The target is small ribosomal subunit protein bS16 from the Microgenomates group.

Target sequence: MLKIKLAPHGKKGDIQYRIVVAEENSKITGRWIDHLGFYRPRTKELVVDESEVKRWISLGAQPTEKIRRLLKIH

Starting antibody Fv, with heavy (H:) and light (L:) chains each numbered sequentially: VH: EVQLVESGGGLVQPGGSLRLSCAASGFNLLKYRIHWVRQAPGKGLEWVASIYKNIGKESYADSVKGRFTISADTSKNTAYLQMNSLRAEDTAVYYCARAELDEDGFDRGLAYWGQGTLVTVSS VL: DIQMTQSPSSLSASVGDRVTITCRASQSIGNYLAWYQQKPGKAPKLLIYSTSTLQSGVPSRFSGSRSGTDFTLTISSLQPEDFATYYCQQYVIRPLTFGQGTKVEIK

The predicted pose of the binder on its target:
Amino acid sequence: MLKIKLAPHGKKGDIQYRIVVAEENSKITGRWIDHLGFYRPRTKELVVDESEVKRWISLGAQPTEKIRRLLKIH
Amino acid sequence: EVQLVESGGGLVQPGGSLRLSCAASGFNLLKYRIHWVRQAPGKGLEWVASIYKNIGKESYADSVKGRFTISADTSKNTAYLQMNSLRAEDTAVYYCARAELDEDGFDRGLAYWGQGTLVTVSS
Amino acid sequence: DIQMTQSPSSLSASVGDRVTITCRASQSIGNYLAWYQQKPGKAPKLLIYSTSTLQSGVPSRFSGSRSGTDFTLTISSLQPEDFATYYCQQYVIRPLTFGQGTKVEIK
């Protein structure tokens, strides 16, 4: 099952996340399918390819709860 | 050694079609995203399209959507750009390019470029 | 779409000068920025990725930095072979977009 999720990325002292498409068990391989943007909580920077998010959802990808809240998807 | 070689450029009339090839060597095309970037005479660089064949993902610039189709044949390790309904503004040198991958398998900057192939759309 | 605006569009400098080229993104792109050098009749050459990481084989006189959405390519001591056009490029989201270029001429 494909997921749209936050993946940790960045250096010490400033947590940030990639917004990625991945297989549910992709954590094992450490490689993700697509990179849709990033989110940095400290500065509230959010960059997302909204059209690609919609496209992946239409193809059956499931946003995580964190992604739904962040992108305001119901 | 990583190499990319474009071919298939030429002179074509408006409304015509042309297919460009990007022959890859030194790596498995399936595992990387291949990009087409064009440059009109005396102008800057414009991203056109990309393909990640491994997952069947194609992306296009708005200027070419519906007219251009990117594809790849992994048995020939070659990517293609099918250009239909060509217009004068499509006149450019067309490059194919590939990035190195970061630790998560996503592109860094475009480290590998072909020599380019010229497409001229003129009456 | 994310617009990348370079300045200046061209400049002339002498061998040994410090040269600075700037690139502004229309929105946040994080550190997902690359710099390219292109000589006439040649394909672009990647100089820097991730804002400040030098591509293998690129001389250390090239450096990159960031302040917010403003990015800078610096050539600390211009050499004759640095006569070229320079492009920035964001790669955070599609469509991938380039700056319009900066032509550097050696006086």
């Amino acid at each position: 099952m494909l997921k749209i999720k936050l993946a940790p990325h960045g250096k010490k002292g400033d947590i940030q996340y990639r917004i990625v498409v991945a297989e549910e068990n992709s954590k094992i391989t450490g490689r993700w399918i697509d990179h849709l943007g990033f989110y940095r909580p400290r500065t509230k920077e959010l960059v997302v390819d909204e059209s690609e998010v919609k496209r992946w959802i239409s193809l059956g990808a499931q946003p995580t709860e964190k992604i739904r809240r962040l992108l305001k998807i119901h | 050694e990583v190499q990319l070689v474009e071919s298939g450029g030429g002179l074509v009339q408006p409304g015509g079609s042309l297919r460009l090839s990007c022959a890859a060597s030194g790596f498995n095309l399936l595992k990387y995203r291949i990009h087409w970037v064009r440059q009109a005479p005396g102008k800057g660089l414009e991203w056109v399209a990309s393909i990640y064949k491994n997952i069947g993902k194609e992306s296009y610039a708005d200027s070419v959507k519906g007219r251009f189709t990117i594809s790849a044949d992994t048995s020939k390790n070659t990517a293609y750009l099918q250009m239909n309904s060509l217009r004068a503004e499509d006149t450019a040198v067309y490059y194919c390019a590939r990035a190195e991958l970061d630790e998560d398998g996503f592109d860094r900057g475009l480290a590998y470029w072909g020599q380019g192939t010229l497409v001229t759309v003129s009456s | 779409d994310i617009q990348m605006t370079q300045s200046p569009s061209s400049l002339s400098a002498s061998v040994g000068d410090r040269v600075t080229i700037t690139c502004r993104a229309s929105q946040s792109i994080g550190n997902y920025l690359a710099w390219y050098q292109q000589k006439p009749g040649k394909a672009p050459k990647l100089l820097i990725y991730s804002t400040s990481t030098l591509q293998s084989g690129v001389p250390s006189r090239f450096s990159g930095s960031r302040s917010g959405t403003d990015f800078t390519l610096t050539i600390s001591s211009l050499q004759p072979e640095d006569f070229a056009t320079y492009y920035c490029q964001q790669y955070v989201i599609r469509p991938l977009t380039f700056g319009q270029g900066t032509k550097v001429e050696i006086k």

Every structure and outcome here is a computer model's prediction, and none is a laboratory measurement.

## Step 1: H:L30I

H:L30I leaves predicted binding about the same. In this CDR-H1 position, neither leucine nor its isomer isoleucine makes lasting contact with the target. The starting design remains the baseline.

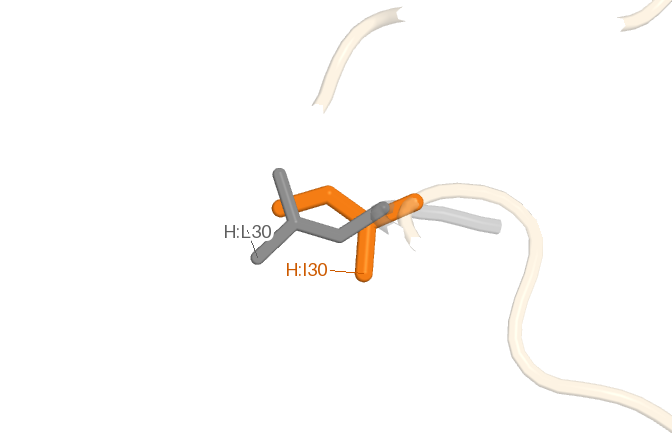
H:L30I, with no target residue close enough to draw; close-ups show the old side chain in gray, the new in orange and target residues in blue. Only one of the repeated predictions is pictured each time, with dashes for its possible hydrogen bonds; the text goes by what most predictions agree on, which may be fewer bonds.

## Step 2: L:Y32N

With L:Y32N, the modelled interaction gets weaker. The CDR-L1 tyrosine packs against target strand residues H35 and F38, a surface that a small, polar asparagine is probably unable to cover. The mutant cannot be placed reliably on the target, so this explanation is tentative. Tyrosine stays.

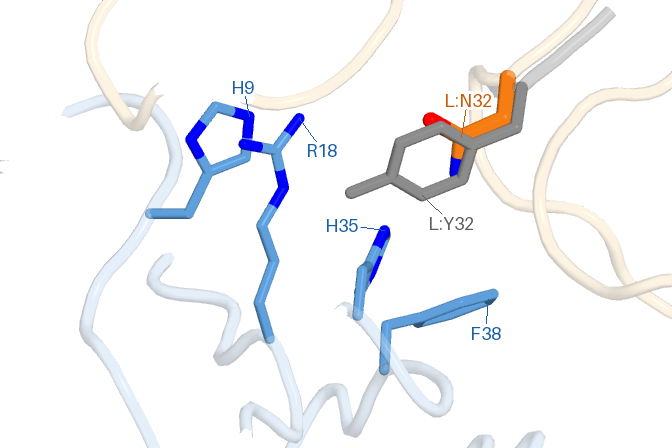
L:Y32N with target H9, R18, H35 and F38.

## Step 3: H:N54Y

H:N54Y makes no real difference to the prediction. Neither the asparagine nor the larger tyrosine engages the target consistently from this spot in CDR-H2, and the baseline is unchanged.

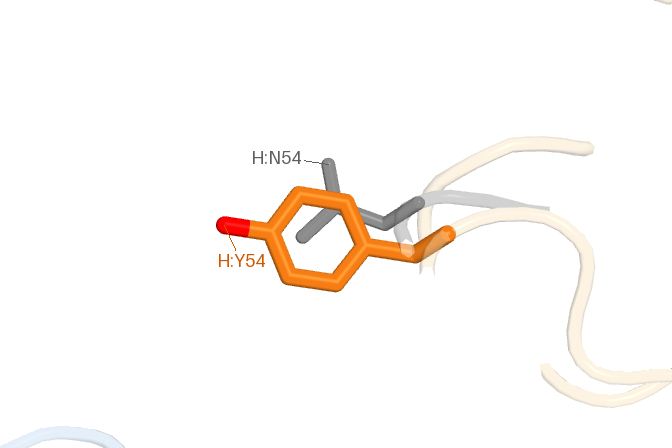
H:N54Y, with no target residue near enough to draw.

## Step 4: H:K31N

H:K31N is predicted to improve binding. Contacts do not explain why, since neither residue holds one from this CDR-H1 position. Removing a positive charge may help against a target rich in lysine and arginine, but that is conjecture. The mutation joins the baseline.

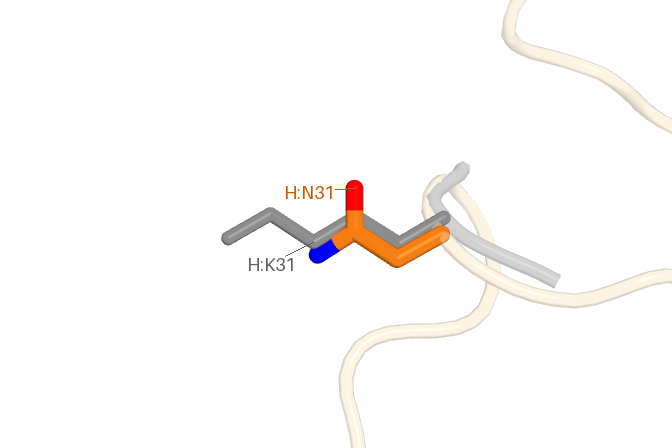
H:K31N, with no target residue within drawing range.

## Step 5: H:D102Q

H:D102Q comes out behind in the prediction. The CDR-H3 aspartate forms a salt bridge with target R18, on a strand, whereas neutral glutamine only grazes target R31. Packing also disappears between H:D104 and target W32, and between H:F106 and target D34. The charge pair therefore seems to help position the loop, and aspartate is retained.

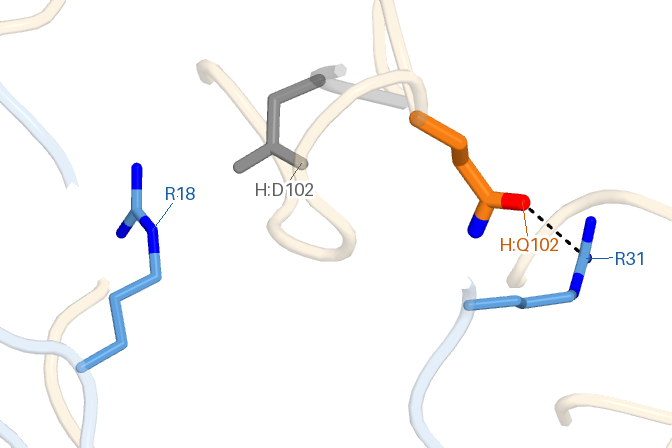
H:D102Q with target R18 and R31.

## Step 6: L:I29F

The L:I29F mutant is expected to be a much weaker binder. The CDR-L1 isoleucine only brushes target F38, and phenylalanine yields no dependable model of the complex. This position commonly points inward to support the loop, so a bulky ring may distort it. The mutation is dropped.

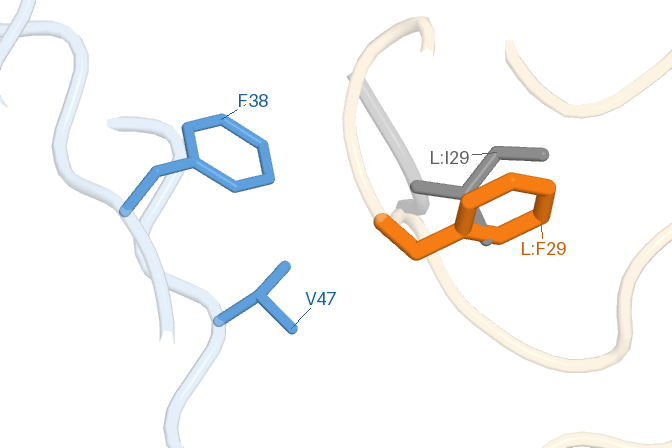
L:I29F with target F38 and V47.

## Step 7: H:I55V

H:I55V comes out ahead in the prediction. In CDR-H2, isoleucine packs against target I33 and W56, while valine, one carbon smaller, keeps only I33. A lost contact does not account for a gain, though the smaller side chain might let the loop settle more comfortably. Valine is carried forward.

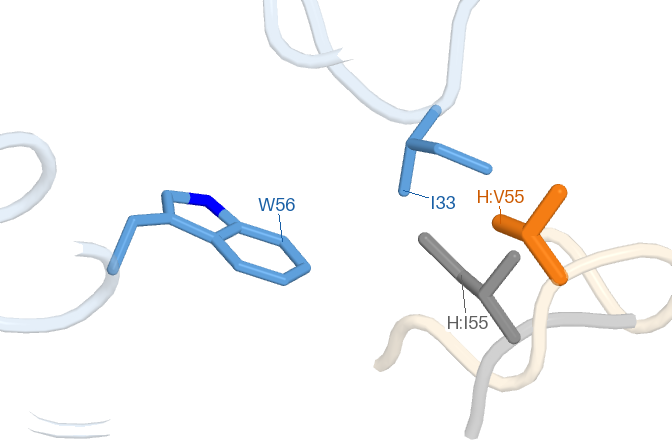
H:I55V with target I33 and W56.

## Step 8: H:N54Y

On a baseline containing H:K31N/I55V, H:N54Y makes the modelled interaction stronger. The asparagine now has a hydrogen bond to target R31, and tyrosine gives it up without a stable replacement, so the contacts leave the gain unexplained. The same mutation was neutral in step 3, showing that its effect can depend on the surrounding sequence. Tyrosine enters the baseline.

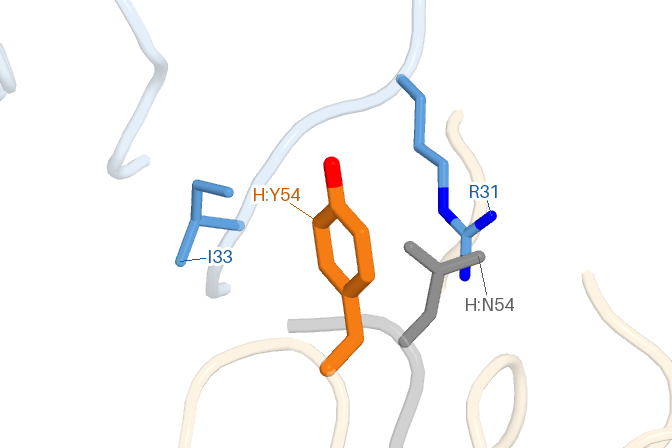
H:N54Y with target R31 and I33.

## Step 9: H:Y52N

H:Y52N is predicted to impair binding. The CDR-H2 tyrosine lightly touches target R31 and I33, and asparagine retains just the slight contact with I33. Elsewhere, L:I93 gains packing against target V47. These small shifts offer no clear cause, and the mutation is not adopted.

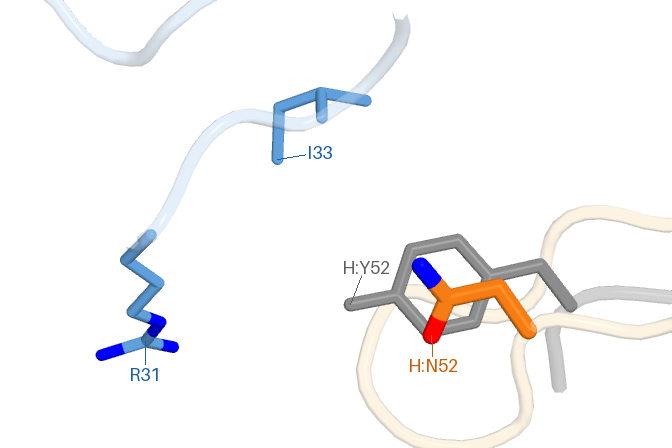
H:Y52N with target R31 and I33.

## Step 10: H:D104S

The modelled interaction weakens with H:D104S. This CDR-H3 aspartate pairs with target R18 and rests against W32 in a target loop. Serine preserves the packing but cannot form the salt bridge, which points to the negative charge as the useful feature. Aspartate stays.

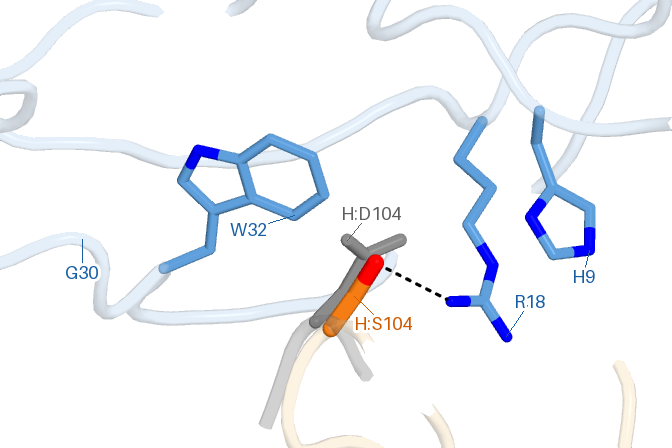
H:D104S with target H9, R18, G30 and W32.

## Step 11: H:N31K/L101R/E103D

H:N31K/L101R/E103D falls far behind in the prediction. In CDR-H1, the backbone hydrogen bond that H:N31 has by now formed with target R31 is lost. In CDR-H3, H:E103 hydrogen-bonds to target H9, but the shorter aspartate does not, and position 101 has no persistent contact before or after. H:F106 also loses its packing against target D34.

New contacts do appear: H:R33 forms a salt bridge with target D34, H:K57 packs against E52, and H:D104 makes a backbone hydrogen bond to W32. They evidently do not compensate. Added positive charge may be unfavorable, and restoring H:K31 reverses step 4, but no single mutation can be blamed. None is kept.

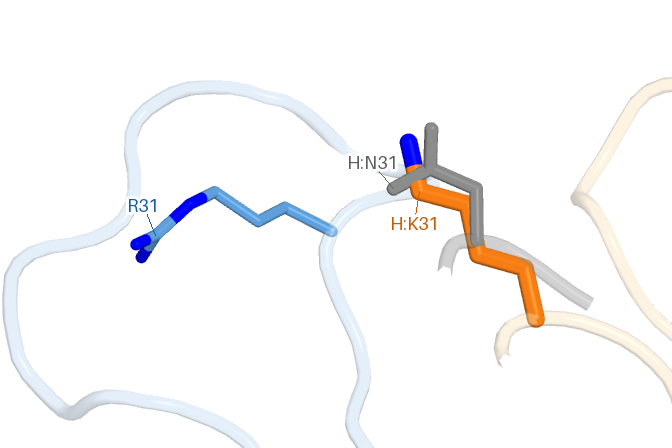
H:N31K with target R31.

## Step 12: H:D102Q

On the current baseline, H:D102Q is expected to give a much weaker binder. The salt bridge to target R18 again vanishes, and glutamine finds no regular partner. H:F106 loses its packing with target D34, as does L:Y32 with target H35. Together with step 5, this suggests that the aspartate supports contacts beyond its own, and it is retained.

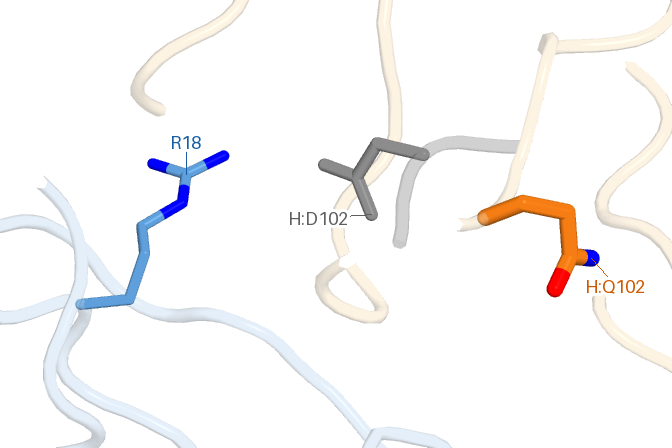
H:D102Q with target R18.

## Step 13: H:Y52N/K57H/E58P

H:Y52N/K57H/E58P, all in CDR-H2, is predicted to improve binding. H:K57 forms a salt bridge with target E52 but lies close to the like-charged R55 on the same helix. Histidine, usually neutral, hydrogen-bonds to both and packs against R55 and W56, plausibly easing the repulsion. H:E58 only skims target R55, while proline makes a backbone hydrogen bond to it and may stiffen the chain. At position 52, light contacts shift from target R31 and I33 to I33 and D34.

Nearby, H:Y54 gains a hydrogen bond to target E23 and takes over packing against I33 from H:V55. H:R33 gains a salt bridge to target D34. H:Y52N alone was unfavorable in step 9, so it may either suit its new neighbors or be outweighed by them. The credit belongs to the set, which becomes part of the baseline.

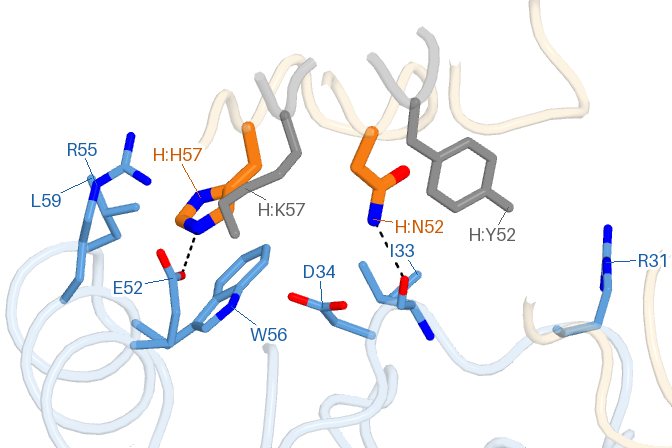
H:K57H and H:Y52N with target R31, I33, D34, E52, R55, W56 and L59.

## Step 14: L:Y32N

L:Y32N is again expected to produce a weaker binder. Tyrosine now hydrogen-bonds to target R18 and packs against R18, H35 and F38. Asparagine merely grazes F38, and the hydrogen bond from H:Y54 to target E23 is lost too. As in step 2, the ring's reach and broad surface appear to matter, so tyrosine stays.

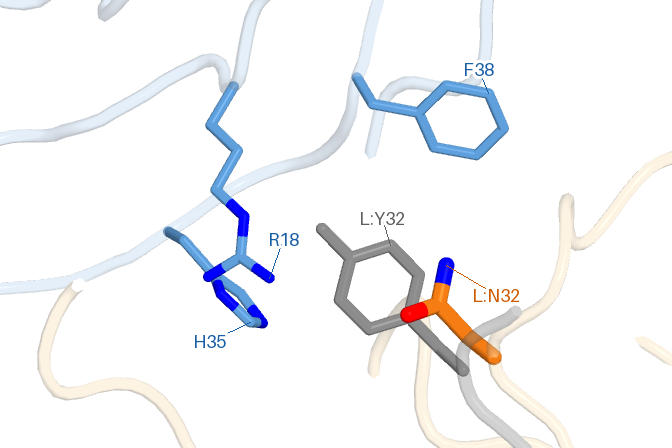
L:Y32N with target R18, H35 and F38.

## Step 15: H:F106P

H:F106P weakens the modelled interaction. The CDR-H3 phenylalanine lies against target R18, V20, W32, D34 and H35, of which proline reaches only H35. H:D104 loses its salt bridge to R18 and its packing with W32, and L:Y32 no longer packs against R18, although H:H57 gains contact with target L59. Proline probably both leaves a gap and alters the loop's shape. Phenylalanine is retained.

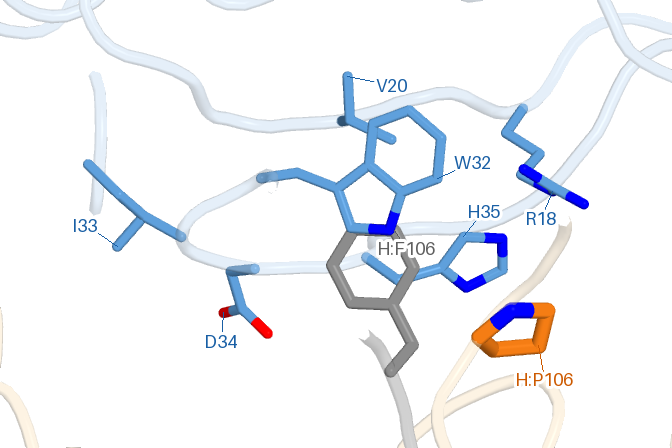
H:F106P with target R18, V20, W32, I33, D34 and H35.

## The final design

The best design is the baseline from step 13, carrying H:K31N/Y52N/N54Y/I55V/K57H/E58P and an unchanged light chain. It is expected to be a much stronger binder than the start, and its interface is modelled with confidence.

Final sequence: VH: EVQLVESGGGLVQPGGSLRLSCAASGFNLLNYRIHWVRQAPGKGLEWVASINKYVGHPSYADSVKGRFTISADTSKNTAYLQMNSLRAEDTAVYYCARAELDEDGFDRGLAYWGQGTLVTVSS VL: DIQMTQSPSSLSASVGDRVTITCRASQSIGNYLAWYQQKPGKAPKLLIYSTSTLQSGVPSRFSGSRSGTDFTLTISSLQPEDFATYYCQQYVIRPLTFGQGTKVEIK

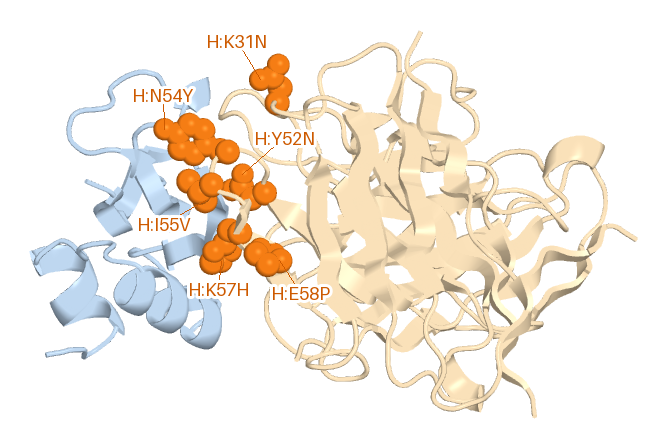
The final complex, with the target in pale blue, the binder in pale orange and side chains that differ from the start as orange spheres.

## What this target wants

The predictions favor negative charges at H:D102 and H:D104, paired with target R18. Around them, they favor aromatic rings: H:F106 over the target patch containing V20, W32 and H35, and L:Y32 against R18, H35 and F38.

At the target helix bearing E52, R55 and W56, they favor H:H57 and H:P58, tested only together with H:N52. Asparagine at H:31, valine at H:55 and, depending on context, tyrosine at H:54 are also preferred, for less certain reasons.

Other modelled contacts were never tested by mutation. H:R33 and L:R94 pair with target D34, and L:R94 also with E52. L:S28 hydrogen-bonds to target E45, L:V92 packs against F38 and V47, and L:I93 against D49.

The predictions argue against neutralizing either R18-binding aspartate, replacing H:F106 or L:Y32 with small residues, putting a bulky ring at L:29, or making the combined H:N31K/L101R/E103D change.